User: A tryptophan on a helix marks this site on a DUF4442 domain-containing protein from Bacteroidota, with a second tryptophan in a nearby loop.

The target is: MNPSFGKFQRIITNPILFKFFILQRLSAAFWAGLNIQHFDDKTCVVRVKKSWFNQNPFNSMYFAVEAMAAEMSCGMLAFSQVYERKPAISMLVEKIEASFLKKASGIILFTCEDGEAIQNTIEAAIQSGEGTKMICKSTATNQEGIIVAEFLLTWSFKVKSKS

The starting minibinder, 71 residues long, is: SNYDNLTPAEKAEEARLARRAAAIIEEIQDAGEPDFAKMKELVRVLKEMGKYSEEAAQFMKAFKKALKALQ

This is the structural model for those sequences.
């Protein structure tokens, strides 16, 4: 467990601090309207409502915004384990696979429940000094609880080397 | 941080402004069309928060720059 996990969690679950964080570091996510609905060490839920900024020409959510929110749902779990961590750890999405099953309109929730697996994968990279990777799943549901999209994201982690 | 130097009344006012700012941001984000009036209102709320928080003042400057670029 990252010693700074609690500090990171307090920042992203505070509504104003989170919005400051994403405007400064993830400005595309700010304007697309991505917000954290839930975050703990196991689960992240990202909320996005279809809006003027994130809509496509067919009055539904632009698929790139769906991918962005899916990435955030697992990326926040990963970043919580690398935030202010020593040694410094790089993280990278190597692959995104998406299935778009239904129209994304209204409020969509992007849920990743892979927090424990992400933590274990990052810890393995720290302990071994070797790069590690794993596949996260993010599931997009509408307000009726219907799955509208599913994402598989291959994340890689590596202790940073400066030589 | 200036937070530890605030009176209880000042901490309460900062918290009230923070809730207002977060609500306005969500309205801007969720809007069906660009809401420049709400964006300008947000700038005013953040300016007031800046009396109690350097972070709020820095956020106001960044947001105001983004607002100018959108217009």
């Amino acid at each position: 467990m990252n010693p700074s996990f609690g500090k990171f969690q307090r920042i992203i679950t505070n509504p104003i601090l989170f919005k400051f964080f994403i405007l400064q570091r993830l400005s595309a996510a700010f304007w697309a309207g991505l917000n954290i609905q839930h975050f703990d060490d196991k689960t992240c839920v990202v909320r996005v409502k279809k809006s003027w900024f994130n809509q496509n020409p067919f009055n539904s959510m632009y698929f790139a915004v769906e991918a962005m929110a899916a990435e955030m749902s697992c990326g926040m779990l990963a970043f919580s384990q690398v935030y202010e961590r020593k040694p410094a750890i790089s993280m990278l999405v190597e692959k995104i696979e998406a299935s778009f099953l239904k129209k994304a309109s209204g409020i969509i929730l992007f849920t990743c429940e892979d927090g424990e697996a992400i933590q274990n994968t990052i810890e393995a990279a720290i302990q071994s000094g070797e790069g590690t990777k794993m596949i996260c799943k993010s599931t997009a549901t509408n307000q009726e609880g219907i799955i509208v999209a599913e994402f598989l994201l291959t994340w890689s982690f590596k202790v940073k080397s400066k030589s | 941080s200036n937070y530890d130097n605030l009176t209880p009344a000042e901490k309460a006012e900062e918290a009230r402004l923070a809730r207002r700012a977060a609500a306005i941001i969500e309205e801007i984000q969720d809007a069906g069309e660009p809401d420049f009036a709400k964006m300008k209102e947000l700038v005013r709320v953040l300016k007031e928060m800046g009396k109690y928080s350097e972070e709020a003042a820095q956020f106001m400057k960044a947001f105001k720059k983004a607002l100018k670029a959108l217009q």

How do they meet?

Expert: The structures and binding effects here all come from evaluating computer models, and none is measured. That helical tryptophan, target W31, lies against F63 and L70 of the binder's third helix. The binder's first helix reaches target K19, F30, N35 and R47, and the loop after it meets target W52. This design is the reference until a variant outranks it.

User: Binder M39, in the second helix, grazes target W31 and W52. True or false: M39V changes binding very little.

Expert: False; predicted binding deteriorates. The variant has no reliable modelled placement, but a shorter, branched valine may suit this helix less well than methionine.

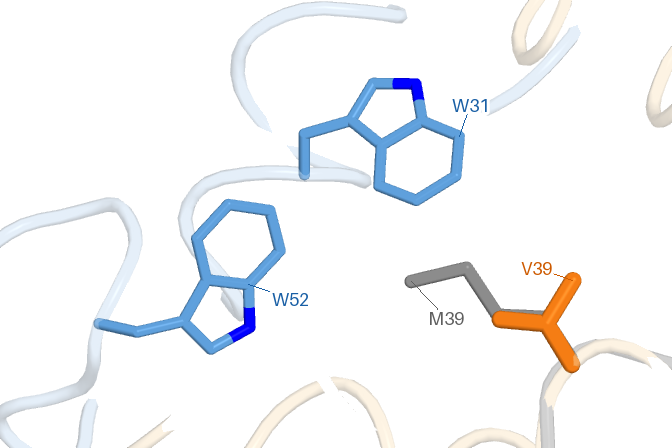
M39V near target W31 and W52, with the old side chain gray, the new one orange and target residues blue. The close-ups each come from a single predicted structure, whose polar contacts are dashed; the description keeps to bonds found in a majority of the models.

User: Binder A66, in the third helix, just reaches target W31. Following A66I, how does the binder compare?

Expert: It is predicted to bind worse than the reference. Its position on the target is uncertain, though isoleucine's branching next to the backbone may be awkward here.

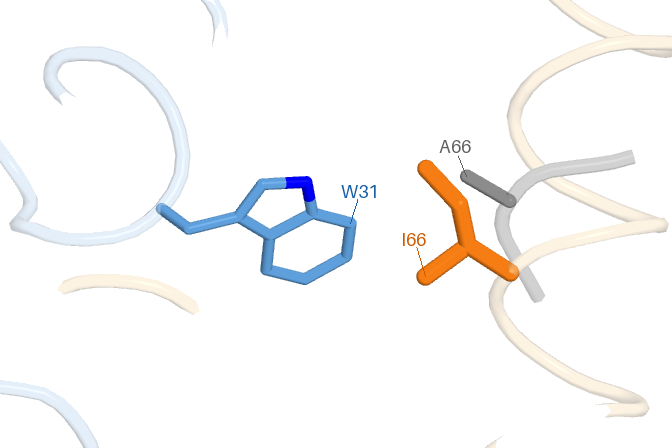
A66I beside target W31.

User: Binder E26, in the first helix, forms a salt bridge with target R47. Does E26Y make a weaker binder?

Expert: Yes, a weaker one by prediction. No dependable arrangement emerges, but tyrosine has no charge to offer the arginine, which is a plausible cost.

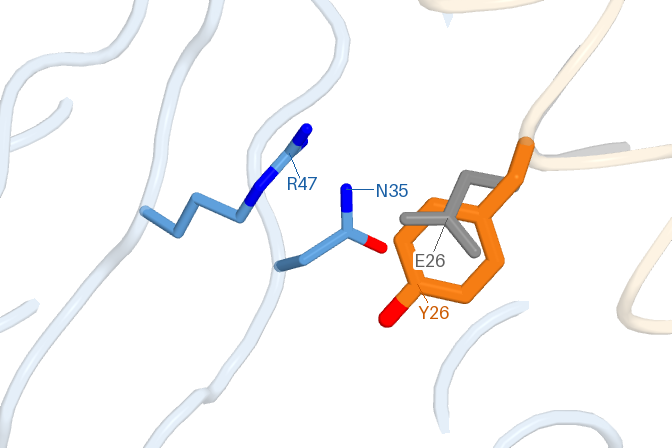
E26Y with target N35 and R47.

User: In the binder, first-helix I25 rests against target K19 and F30, and loop residue P34 against target W52. Say what I25Q with P34D does to the interaction.

Expert: The pair greatly loosens the predicted interaction, leaving the binder's placement unclear. Both substitutions put polar groups where nonpolar contacts were, and this trial cannot apportion the loss.

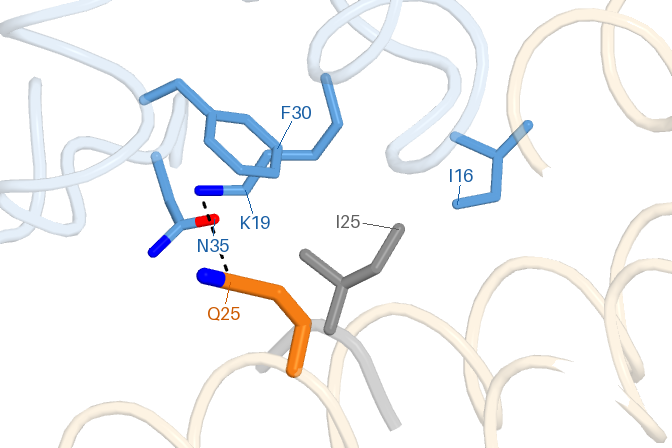
I25Q among target I16, K19, F30 and N35.

User: Binder loop residue E33 brushes target W52, and binder M39 skims both tryptophans. True or false: E33R with M39K changes binding very little.

Expert: False; computed binding deteriorates sharply. There is no trustworthy structure to inspect. Added positive charge may be unwelcome at a site bearing lysines and an arginine, but neither substitution is isolated.

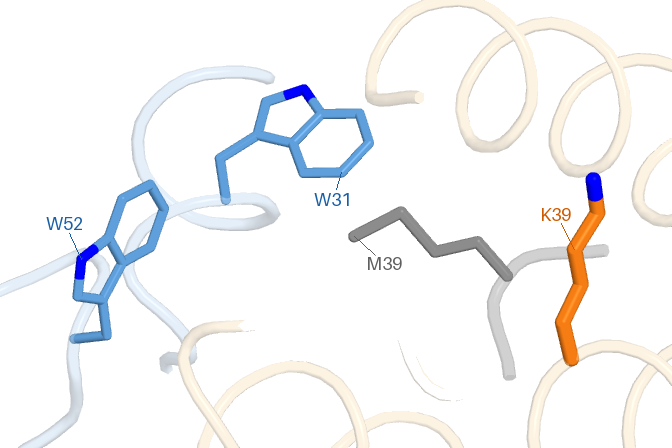
M39K near target W31 and W52.

User: Binder G32, in the same loop, has only slight contact with target W52. How does G32E compare with the reference?

Expert: It is predicted to bind better and becomes the reference. The glutamate forms a salt bridge with target K50, and binder E26 gains contact with target K19. The charge pair may help, as may replacing a flexible glycine.

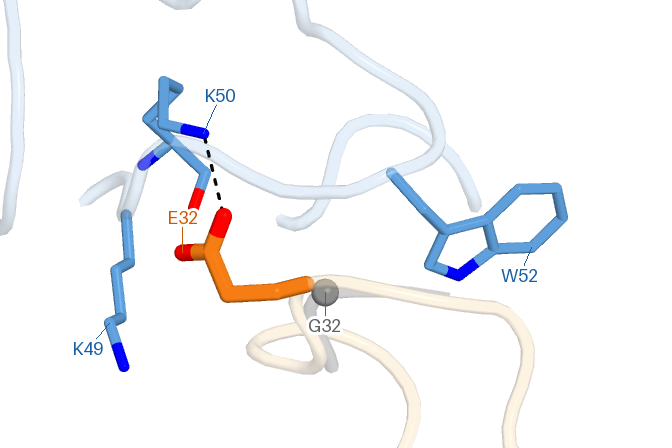
G32E with target K49, K50 and W52.

User: Binder A22, in the first helix, sits at the fringe of target P15, I16 and K19. Does A22D weaken binding?

Expert: No, it is predicted to be far stronger, and the reference now carries G32E and A22D. The aspartate makes a salt bridge with target K19, while binder E26 loses its contact with that lysine. A short acidic side chain seems well placed to meet this charge.

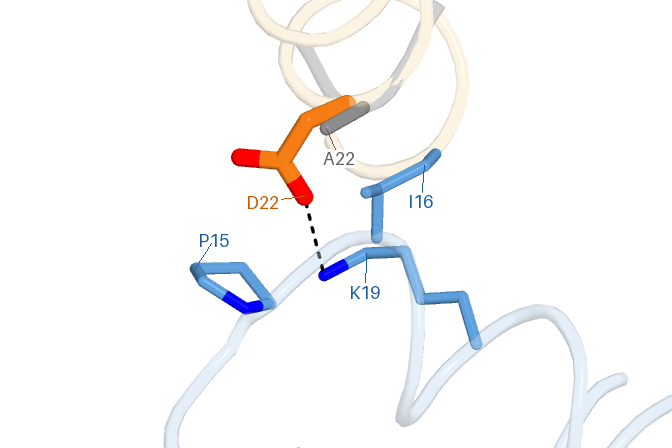
A22D beside target P15, I16 and K19.

User: Binder R20, also in the first helix, has no consistent target contact. Say what R20Q does to the interaction.

Expert: Nothing notable; the modelled interaction holds. Glutamine finds no lasting partner either, which probably explains the indifference. The reference keeps arginine.

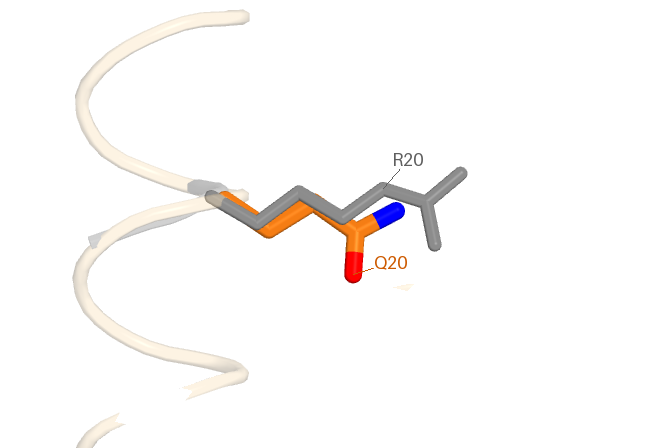
R20Q, with no target residue close enough to be drawn.

User: In the binder's third helix, A62 grazes target L23, and A66 now rests on target W31. True or false: A62L with A66H changes binding very little.

Expert: False; predicted binding improves, and both join the reference. The leucine lies against target L23 and Q24. The histidine contacts target L23 and W31, hydrogen-bonding to the latter. Binder M39, Q58 and F59 gain contacts with target W31, F20 and I16 respectively, while binder A56 leaves target F20 and binder F59 leaves target F30. Fuller coverage of this largely nonpolar surface probably helps, though the credit belongs to the pair.

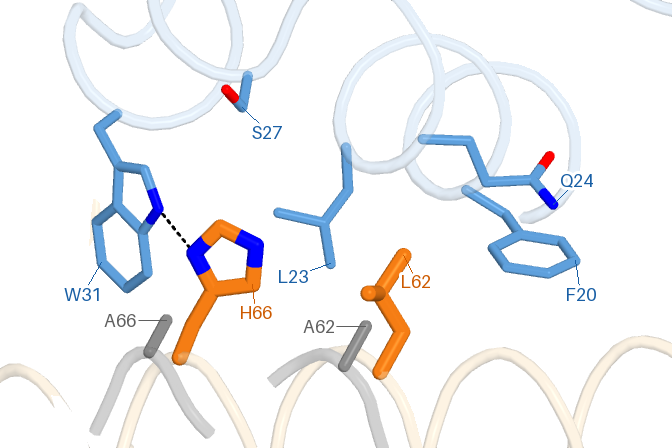
A62L and A66H with target F20, L23, Q24, S27 and W31.

User: Binder Q29, in the first helix, touches target G33 and hydrogen-bonds to target N35 and the backbone of target F30. Following Q29I, how does the binder compare?

Expert: It is expected to bind far worse than the reference. Isoleucine touches target W31 but cannot make those hydrogen bonds. Despite some new contacts elsewhere, binder D30 loses its salt bridge with target R47, and binder A31 its backbone bond with target W52. The glutamine's amide may hold this whole stretch in position.

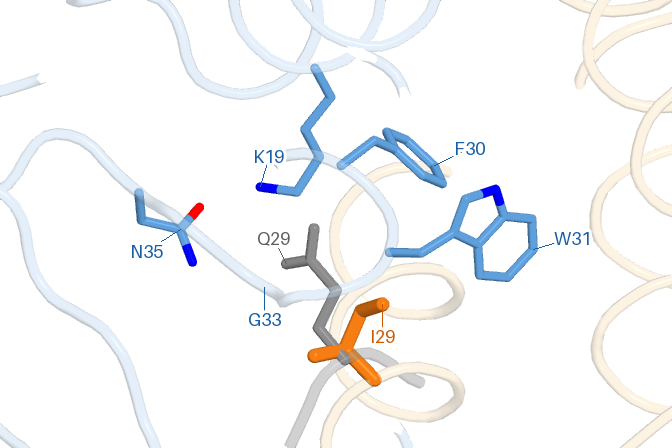
Q29I among target K19, F30, W31, G33 and N35.

User: Binder loop residue E32 pairs with target K50. Does E32A make a weaker binder?

Expert: Not weaker, just about equivalent in the prediction, so the reference keeps glutamate. Alanine gives up the salt bridge and only brushes target W52. This suggests that the gain from G32E owes more to replacing glycine, perhaps by steadying the loop, than to charge.

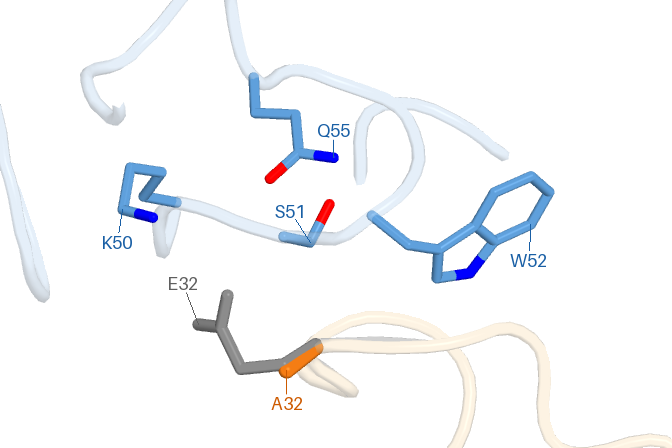
E32A with target K50, S51, W52 and Q55.

User: Binder I25 still lies against target K19 and F30. Say what I25Q alone does to the interaction.

Expert: It loosens the computed interaction greatly. Glutamine keeps contact with target K19 but loses target F30, and binder D22 loses its salt bridge. New hydrogen bonds from binder I28 and Q29 apparently cannot compensate. The position seems to need a nonpolar side chain against the phenylalanine ring.

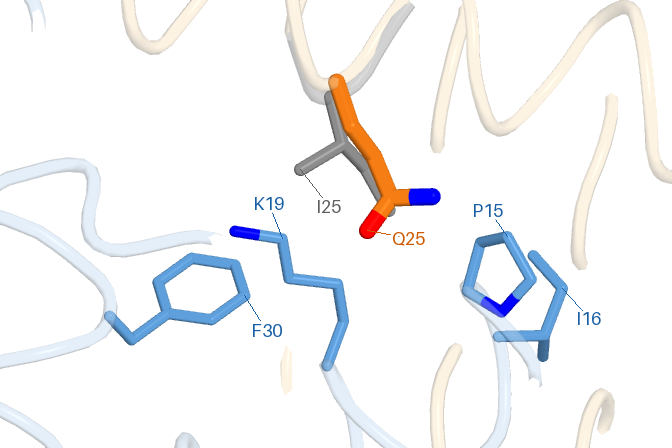
I25Q beside target P15, I16, K19 and F30.

User: Q29M replaces the binder amide that bonds to target F30 and N35. True or false: it changes binding very little.

Expert: False; modelled binding deteriorates severely. Methionine settles against target F30, W31 and G33 without those hydrogen bonds, and target F30 trades contact with binder I25 for binder F59. As with isoleucine, nonpolar contact seems a poor replacement for the amide.

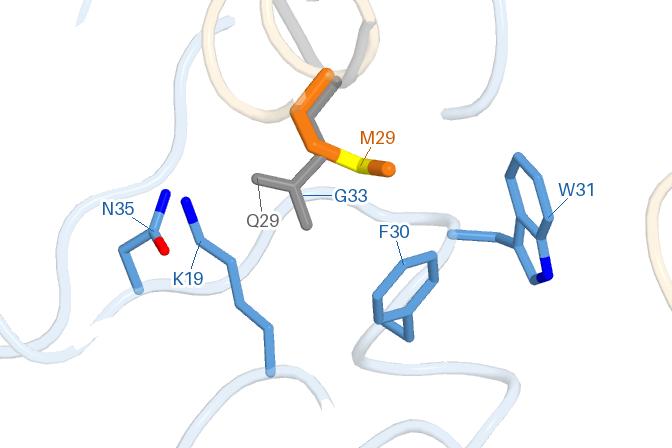
Q29M among target K19, F30, W31, G33 and N35.

User: In the binder's first helix, I25 contacts target K19 and F30, while I28 skims target W31 and W52. Following I25W with I28F, how does the binder compare?

Expert: It is predicted to bind far worse than the reference. The new tryptophan reaches target K19, F30 and W31, the phenylalanine meets both target tryptophans, and binder D30 gains a salt bridge with target K49. However, binder Q29 loses its hold on target G33 and the target F30 backbone. Together, the larger rings may crowd the glutamine out of place.

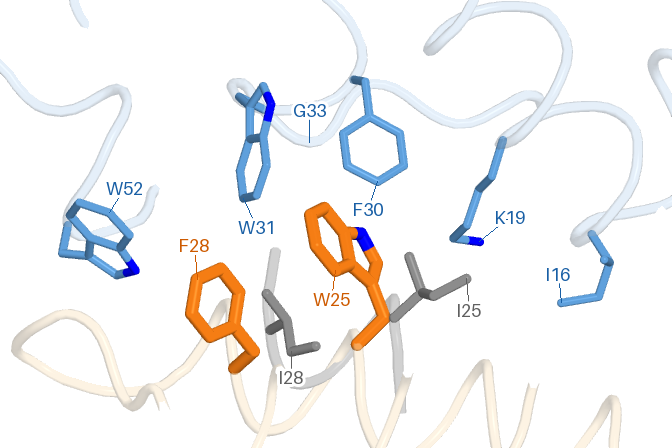
I25W and I28F with target I16, K19, F30, W31, G33 and W52.

User: Binder Q29 bonds to target F30 and N35, and its neighbour D30 pairs with target R47 and touches target K49. Does Q29T with D30W weaken binding?

Expert: Yes, the prediction is a weaker binder. Position 29 now makes only a backbone hydrogen bond, to target S51. The tryptophan spreads over target G33, R47, V48, K49 and I107 and bonds to that glycine's backbone. Losing the amide's bonds and the salt bridges of binder D30 and D22 probably outweighs this, although the substitutions cannot be judged separately.

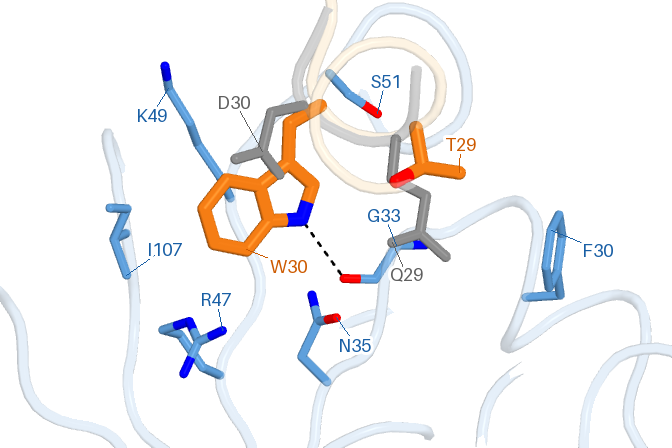
Q29T and D30W with target F30, G33, N35, R47, K49, S51 and I107.

User: Binder F63, in the third helix, nestles against target L23, F30 and W31. Say what F63R does to the interaction.

Expert: It loosens the predicted interaction drastically, so the reference stands. The binder cannot be placed with confidence. The likely difficulty is putting a charge where an aromatic ring covers a hydrophobic patch.

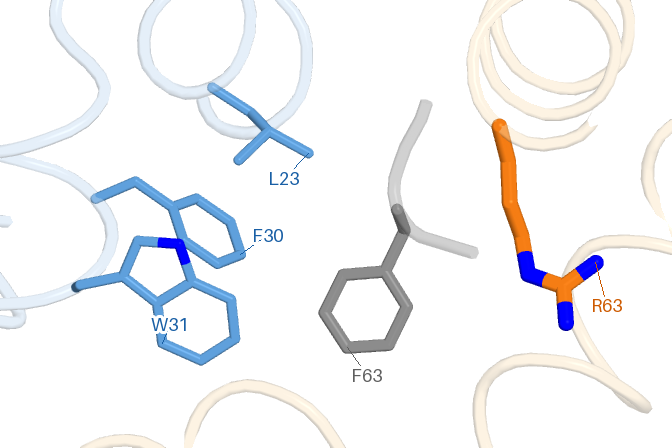
F63R laid onto the earlier design's pose, with target L23, F30 and W31.

User: Which design ranks highest overall?

Expert: The one carrying A22D, G32E, A62L and A66H, which has a confidently modelled interface and is predicted to bind far better than the start.

Its sequence is: SNYDNLTPAEKAEEARLARRADAIIEEIQDAEEPDFAKMKELVRVLKEMGKYSEEAAQFMKLFKKHLKALQ

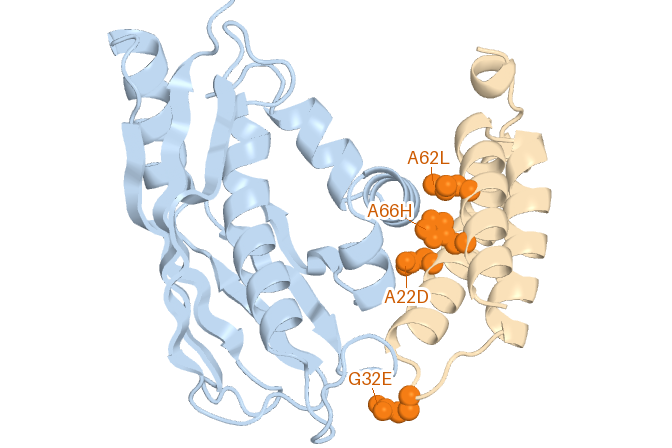
The whole final complex, with the target pale blue, the binder pale orange and side chains that differ from the start as orange spheres.

User: What does this target want from a binder?

Expert: The predictions favor a nonpolar centre with well-placed polar groups around it. Binder I25 and F63 cover the patch around target F30, and binder Q29 supplies an amide for that residue's backbone and target N35. Binder L62 and H66, as a pair, extend the coverage of target L23 and W31, and methionine is preferred to valine at binder position 39.

Acidic side chains are favored at binder positions 22 and 26, facing target K19 and R47. At binder position 32, glutamate and alanine serve about equally, and binder position 20 tolerates glutamine.

The predictions argue against glutamine at binder position 25, arginine at 63, isoleucine at 66 and nonpolar replacements at 29. They also disfavor adding positive charge at binder positions 33 and 39 together, or large rings at 25 and 28 together. Extra contact is not expected to pay when it costs the hydrogen bonds of binder Q29.